The binder, an antibody Fv, covered two helices near the N-terminus of its target and the short loop between them, a surface of charged side chains mixed with exposed leucines. The target was a PvuIIC-family transcriptional regulator from Bacillota. Every structure and every change in binding described here came from computation, not experiment.

Target sequence: MNKVKEKRLEKNLTQLELANLVGVTPKYIGFIENGERNPSLQVAQKIASALGYGIDDIFLQAKCTKCT

Starting Fv, numbered sequentially along each chain: VH: QVQLVQSGAEVKKPGSSVKVSCKASGYTLTDYIMHWVRQAPGQGLEWIGWIYAGEGSTEYNEKFKGKATITADESTNTAYMELSSLRSEDTAVYYCARTGDSEALAYWGQGTLVTVSS VL: DIQMTQSPSTLSASVGDRVTITCRSSQSLLLGLGINLLEWYQQKPGKAPKLLIYKGSNLQSGVPARFSGSGSGTEFTLTISSLQPDDFATYYCFQYYSRGRTFGQGTKVEVK

Predicted complex (target, then binder):
């Protein structure tokens, strides 16, 4: 499972605010957080950048089976 | 309505440990990050760390690594903070606080006074 | 860690005064789209801190309109337009941009 929700909550951001920073919909952020969709590398990088992390910090975890 | 209720005041001897509880109601503990903050008498606020109980993830202020241990119990909707090797300078009020993805409200526990005296 | 420096450390004021407290960070707290990861808290003796301002300039629900937050990036200001008796307290800025959170050292607003 990715760490998008954890890192978003760490910065006290709503899904709407993160979505606006990345240029996607809040619903798509929700799908990514729940593991229902895997973002493209470009979107994954934008999410990581907006949250101030490297892509591997958010998407490449021992618990994540479908990141990247 | 969100509420954070902390355990009562504690008096401890140097070298011992203390575990402060923070029972959450009005929301599910695993959905948000819980912070711990302390304040020594006459001093400012000092961030200790946080827990995201949904993933079991924690982050600590470097000053408190090896000193504080933050945990959560999903079944009781309660967060805990344990301090080890207590010293007199650990005398403080300890707060739990929830801040999150909301524009709305920060929620703070009432505080727990921990007094470390010989 | 991001260092937070408040000025002044102590401020003597009278009811009706305009009060301005400054908070400076060692790094920019601006995430983008006007979102600054900076909060202002009020604290009275024996009580938990109370959130006044979130994301730099947004007034928390239930907080009197005489409070306002301004600034962006590395410099932020909390303003009380006309000080009331209830406003004698200590004020803290708080950053959550970095992994490590940091409070400013506090500004005590006391009776002149």
């Amino acid at each position: 499972m990715n760490k998008v929700k954890e890192k978003r909550l760490e910065k006290n951001l709503t899904q709407l605010e993160l979505a606006n920073l990345v240029g996607v919909t809040p619903k798509y952020i929700g799908f990514i957080e729940n593991g229902e969709r895997n973002p493209s590398l470009q979107v994954a990088q934008k999410i990581a950048s907006a949250l101030g992390y490297g892509i591997d910090d958010i998407f490449l975890q021992a618990k994540c089976t479908k990141c990247t | 309505q969100v509420q954070l209720v902390q355990s009562g005041a504690e008096v401890k001897k140097p070298g011992s440990s203390v575990k402060v509880s923070c029972k959450a109601s009005g929301y599910t503990l695993t959905d948000y990050i819980m912070h711990w903050v302390r304040q020594a008498p006459g001093q400012g606020l000092e961030w200790i760390g946080w827990i995201y109980a949904g993933e079991g993830s924690t982050e600590y202020n470097e000053k408190f690594k090896g000193k504080a241990t933050i945990t959560a119990d999903e079944s009781t909707n309660t967060a805990y903070m344990e301090l080890s090797s207590l010293r007199s300078e650990d005398t403080a009020v300890y707060y739990c606080a929830r801040t999150g993805d909301s524009e709305a409200l920060a929620y703070w526990g009432q505080g727990t006074l921990v007094t470390v005296s010989s | 860690d991001i260092q937070m420096t408040q000025s002044p450390s102590t401020l003597s004021a009278s009811v009706g005064d305009r009060v301005t407290i400054t908070c400076r960070s060692s790094q920019s707290l601006l995430l983008g789209l006007g979102i600054n990861l900076l909060e202002w808290y009020q604290q009275k003796p024996g009580k938990a801190p109370k959130l006044l301002i979130y994301k730099g300039s947004n007034l928390q629900s239930g907080v009197p309109a005489r409070f306002s937050g301004s600034g962006s990036g590395t410099e932020f200001t909390l303003t009380i337009s006309s000080l009331q008796p209830d406003d004698f307290a200590t004020y803290y800025c708080f950053q959550y941009y970095s992994r490590g959170r940091t409070f400013g050292q506090g500004t005590k607003v006391e009776v002149k």

At the outset, the heavy chain lay against target E6, L9 and E10, while the light chain spanned K11, N12, L13 and the second helix's E17, N20 and L21.

Given heavy-chain I33->A/E103->F and light-chain L31->Y/Y97->F, the model expected greatly diminished binding. I33 had packed on target L9 and E10, and L31 on K11, L13 and L21. Shrinking one and enlarging the other may have spoiled the fit, but the candidate had no reliable pose to inspect.

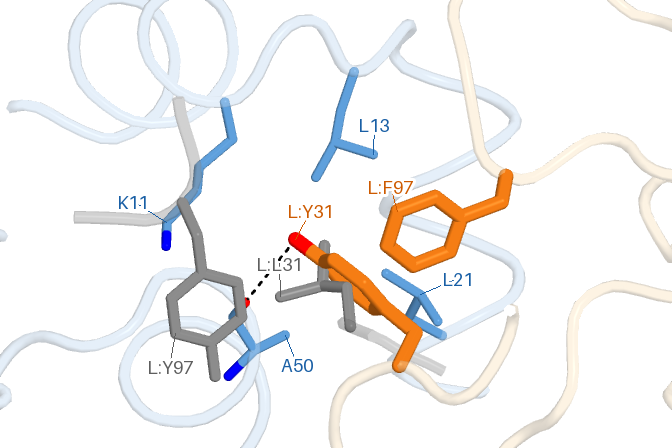
Light-chain L31->Y/Y97->F near target K11, L13 and L21, with old side chains gray, new ones orange and target residues blue. These views use one predicted model apiece and draw its polar contacts as dashes; the text counts only contacts that most of the models share.

For heavy-chain Y52->W and light-chain L31->F/K55->Y/R101->T, predicted binding was far lower. The complex could not be placed with confidence. K55 had formed a salt bridge with target E17, and R101 a hydrogen bond to the E10 backbone, so losing both cations beside glutamates was plausibly costly.

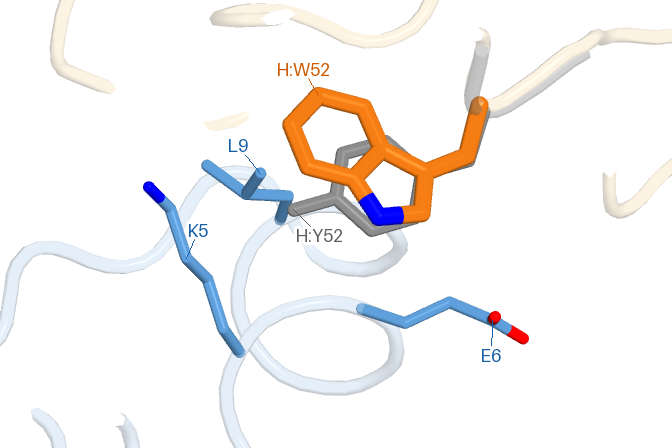
Heavy-chain Y52->W, overlaid on the earlier pose, near target K5, E6 and L9.

Heavy-chain S57->L/G100->A sharply weakened modelled binding and left the pose uncertain. Leucine could not supply the hydrogen bond that S57 had made to target E6, though crowding at G100, which only grazed N12, may also have mattered.

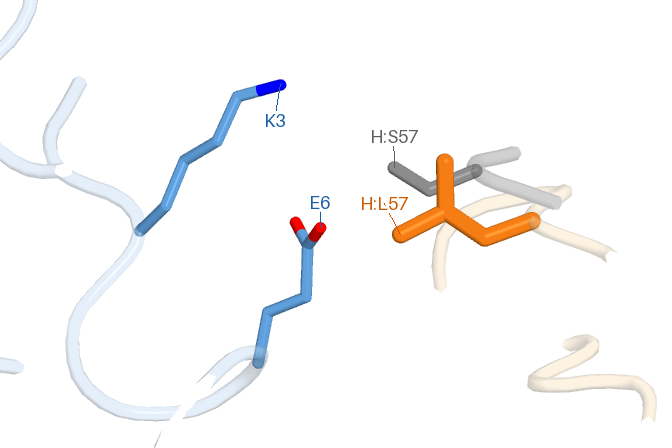
Heavy-chain S57->L beside target K3 and E6.

Binding-wise, the heavy-chain I33->H and light-chain R101->K variant was predicted to be improved. Histidine kept the isoleucine's packing on target L9 and E10 and also reached E6. Lysine exchanged the arginine's packing and backbone hydrogen bond at E10 for a salt bridge. Both seemed suited to this acidic helix face, although heavy-chain E55 now sat near the like-charged E6. This candidate became the current lead.

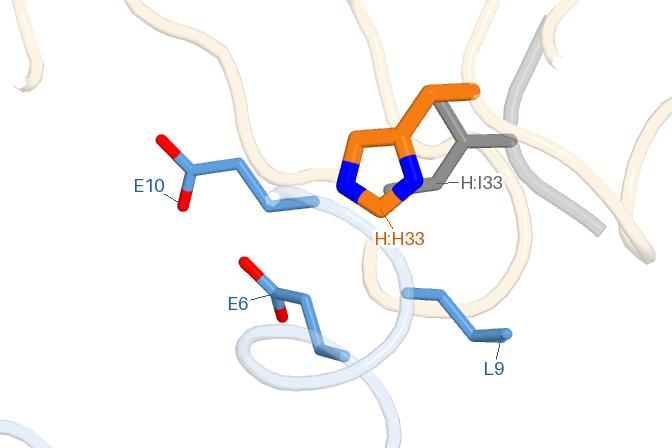
Heavy-chain I33->H against target E6, L9 and E10.

With heavy-chain H33->Y and light-chain S98->Y, the binder was expected to hold the target much more loosely. H33 had nestled against target E6, L9 and E10, while S98 merely brushed K11. Either tyrosine might have been awkward to accommodate, but no trustworthy pose emerged.

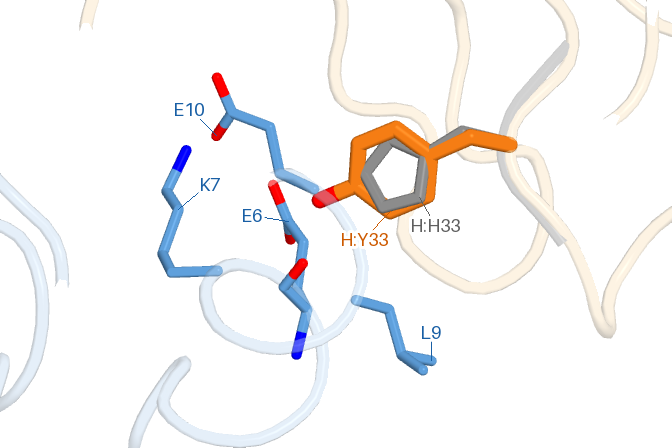
Heavy-chain H33->Y, overlaid on the earlier pose, near target E6, L9 and E10.

Introducing light-chain L31->F/L33->F/Y96->F/Y97->L lowered predicted affinity drastically. The leucines had covered target L13, N20 and L21, Y96 had packed on K11 and N12, and Y97's backbone had bonded to K11. The pose became unreliable, perhaps because this patch needed particular shapes more than extra hydrophobicity.

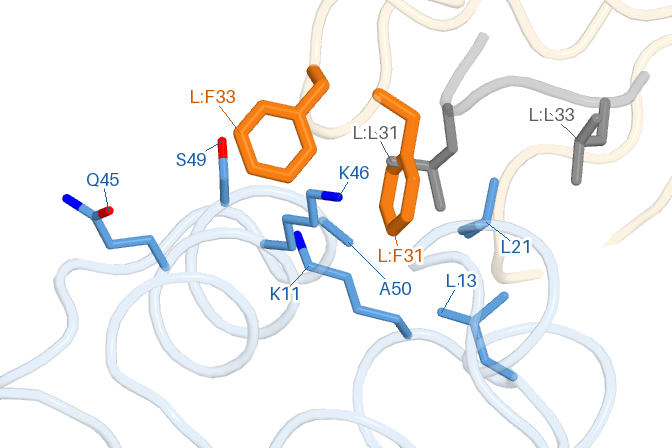
Light-chain L31->F/L33->F near target K11, L13 and L21.

Given heavy-chain S57->T/S102->T/E103->F and light-chain I35->V, the model expected severely diminished binding, with no dependable pose. S57 had bonded to target E6, E103's backbone to N12, and I35 had packed on E17 and L21. Three replacements were conservative, but that did not clear them, since all four came together.

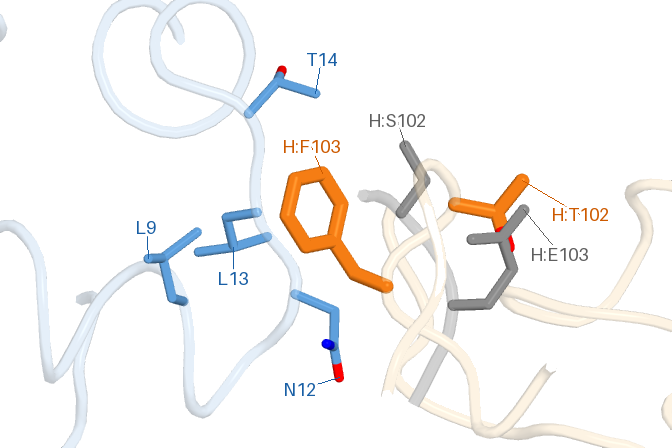
Heavy-chain E103->F/S102->T, overlaid on the earlier pose, near target N12, L13 and T14.

For heavy-chain E55->Q/T99->R/G100->S/A104->S, computed binding was higher. Glutamine removed the like-charge pairing with target E6, hydrogen-bonded to the N2 backbone and packed on K3. S104 bonded to N12, which alanine had only skimmed, while R99 and S100 made glancing contacts. Heavy-chain H33 also gained a hydrogen bond to the E6 backbone and S57 one to K3, though Y52 lost L9. Less repulsion and more hydrogen bonding probably both helped, and all four replacements entered the current lead.

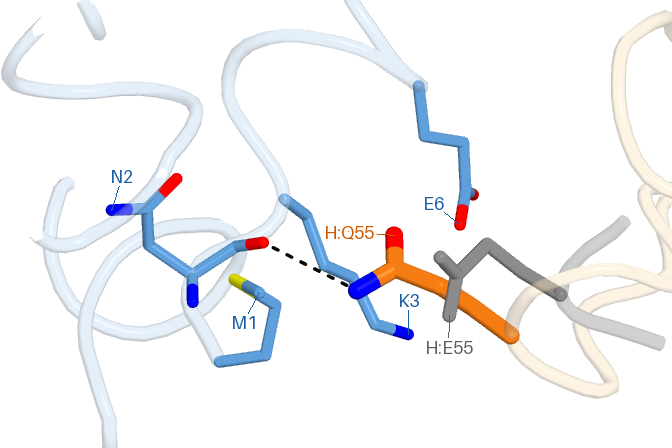
Heavy-chain E55->Q beside target N2, K3 and E6.

Heavy-chain R99->K/S102->I weakened predicted binding. Isoleucine packed on target T14, which serine had scarcely reached, but lysine lost the arginine's light touch on E10 and N12. Heavy-chain E59 also came close to target E10, and that repulsion may have offset the new packing.

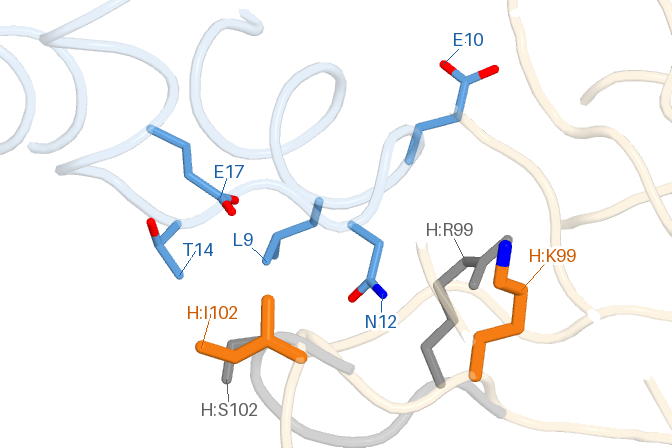
Heavy-chain S102->I/R99->K near target E10, N12 and T14.

In modelled binding, the heavy-chain S100->R/S102->F variant was impaired. Phenylalanine packed on target T14 and bonded through its backbone to N12, while arginine, like the serine before it, just grazed N12. Heavy-chain E59 again approached target E10. Twice, then, a hydrophobic residue at 102 had added contact with no net benefit.

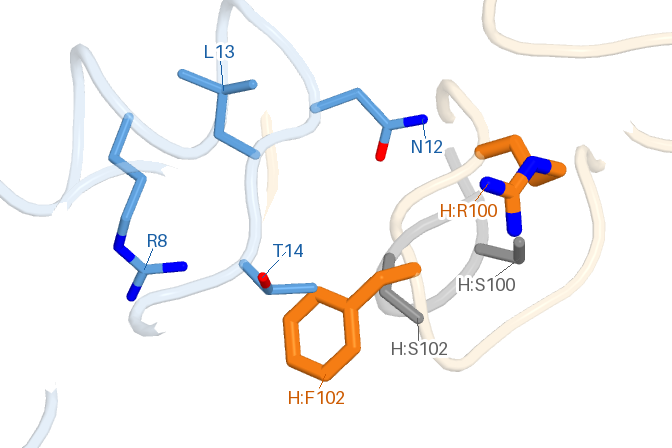
Heavy-chain S102->F/S100->R near target R8, N12 and T14.

Once heavy-chain S57->D and light-chain L37->K/Y96->F/Y97->F were in place, the binder was predicted to grip far more loosely. No convincing pose was found, but the charges looked unsuitable. Aspartate replaced a serine bonded to target E6 as well as K3, and lysine replaced a leucine packed against target K11.

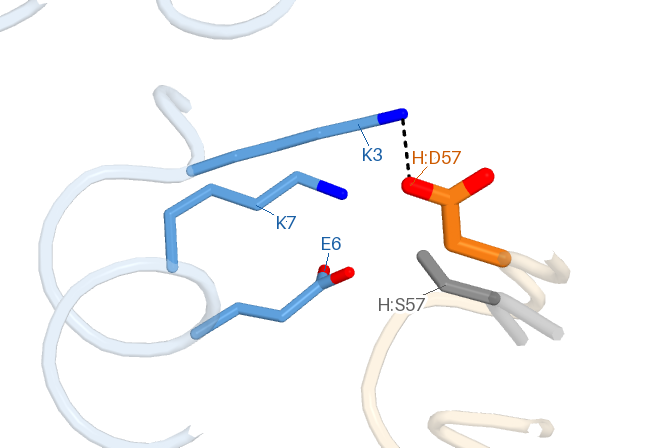
Heavy-chain S57->D near target K3, E6 and K7.

Introducing heavy-chain D31->S/W50->A/Y52->S/S57->N cut expected affinity steeply and left the binding mode unresolved. D31 had hardly touched target L9, but W50 had packed on E10 and Y52 on E6. Removing both rings likely stripped away much of the support for that helix.

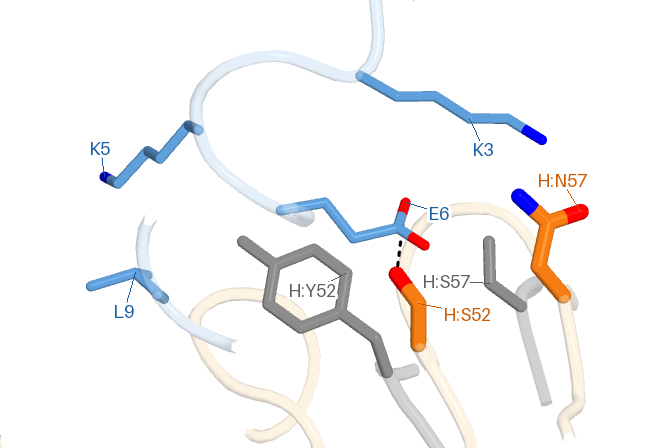
Heavy-chain S57->N/Y52->S near target K3, E6 and L9.

Given heavy-chain H33->Y/S57->R, the model expected much poorer binding. Tyrosine reproduced the histidine's contacts. Arginine traded the serine's two hydrogen bonds for packing and a salt bridge with target E6, but brought its charge close to K3, and heavy-chain Q55 lost its hold on N2 and K3. That pointed toward position 57, although both candidates carrying Y33 had fared badly.

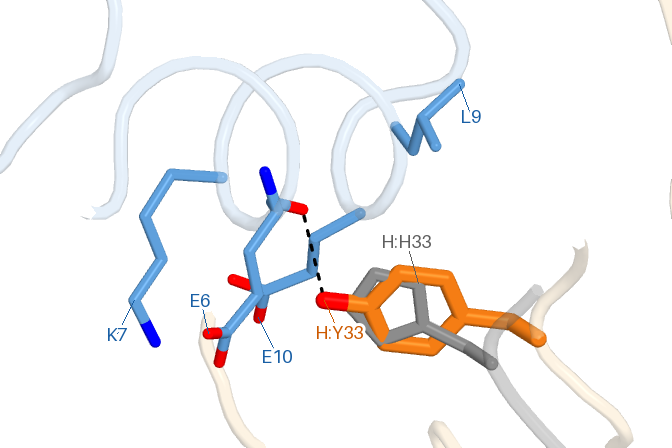
Heavy-chain H33->Y against target E6, L9 and E10.

For light-chain L33->I/S98->H, predicted binding was lower. Isoleucine still packed on target N20 and L21, and histidine reached K11 and G52, where serine had only brushed E10. However, light-chain Y97 lost its backbone hydrogen bond to K11 and heavy-chain E59 neared target E10, which may have outweighed the gain.

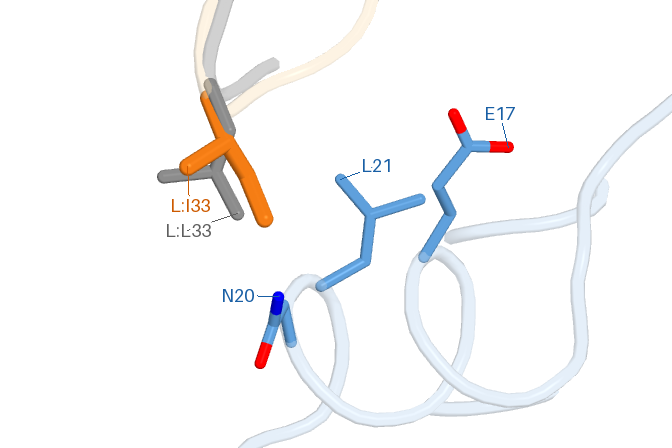
Light-chain L33->I near target E17, N20 and L21.

Heavy-chain Y52->F and light-chain R99->K left computed binding about as it was, and the current lead was kept. Phenylalanine packed on target E6 as tyrosine had. Lysine stayed on target Y53 but lacked the arginine's salt bridge to D57. Neither the hydroxyl nor that bridge appeared essential.

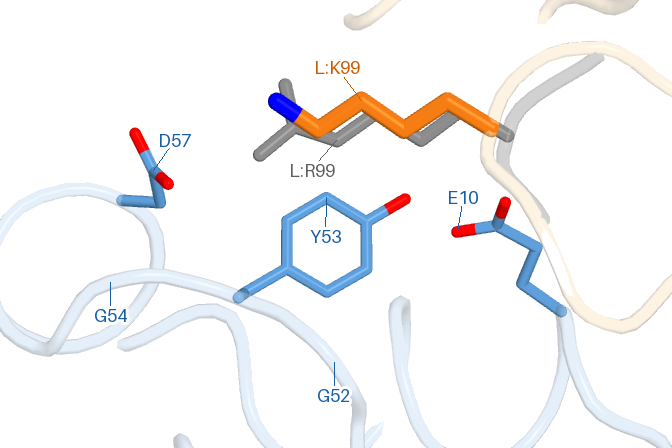
Light-chain R99->K near target Y53 and D57.

The heavy-chain G54->A/E103->A variant was improved in predicted binding and became the current lead. Direct contacts did not explain it: position 54 still had no consistent partner, and 103 still only grazed target N12. Heavy-chain R99, however, now packed on L9 and hydrogen-bonded to its backbone and to N12. Removing the nearby glutamate may have freed the arginine, though the two replacements were never separated.

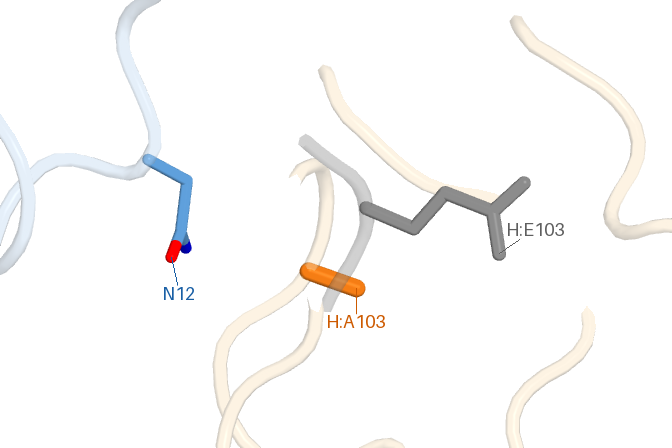
Heavy-chain E103->A beside target N12, with the earlier binder overlaid on the new pose.

That candidate was the best overall, with a confidently modelled interface and far better predicted binding than the start. It carried heavy-chain I33->H/G54->A/E55->Q/T99->R/G100->S/E103->A/A104->S and light-chain R101->K.

Final Fv: VH: QVQLVQSGAEVKKPGSSVKVSCKASGYTLTDYHMHWVRQAPGQGLEWIGWIYAAQGSTEYNEKFKGKATITADESTNTAYMELSSLRSEDTAVYYCARRSDSASLAYWGQGTLVTVSS VL: DIQMTQSPSTLSASVGDRVTITCRSSQSLLLGLGINLLEWYQQKPGKAPKLLIYKGSNLQSGVPARFSGSGSGTEFTLTISSLQPDDFATYYCFQYYSRGKTFGQGTKVEVK

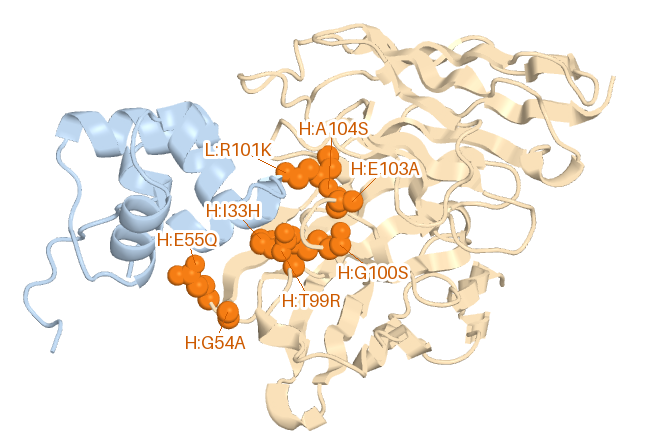
The final complex, with the target pale blue, the binder pale orange and side chains differing from the start as orange spheres.

Against target E6, L9 and E10, the predictions favored heavy-chain H33, aromatic rings at heavy-chain 50 and 52, and light-chain K101 to pair with E10. Near N2, K3 and E6, where opposite charges mix, they favored neutral hydrogen-bonding residues, heavy-chain Q55 and S57. Target N12 was a hub, bonded by heavy-chain R99 and S104 and by light-chain K55, which also paired with E17. The patch from K11 to L21 suited the light chain's aliphatic L31, L33, I35 and L37, along with Y96 and Y97's backbone bond.

The predictions argued against replacing heavy-chain S57, bringing acidic residues near target E6 or E10, and putting aromatics at light-chain 31 or heavy-chain 33 and 103, or large hydrophobic residues at heavy-chain 102. Since replacements always came in groups, these preferences remained inferences about individual positions.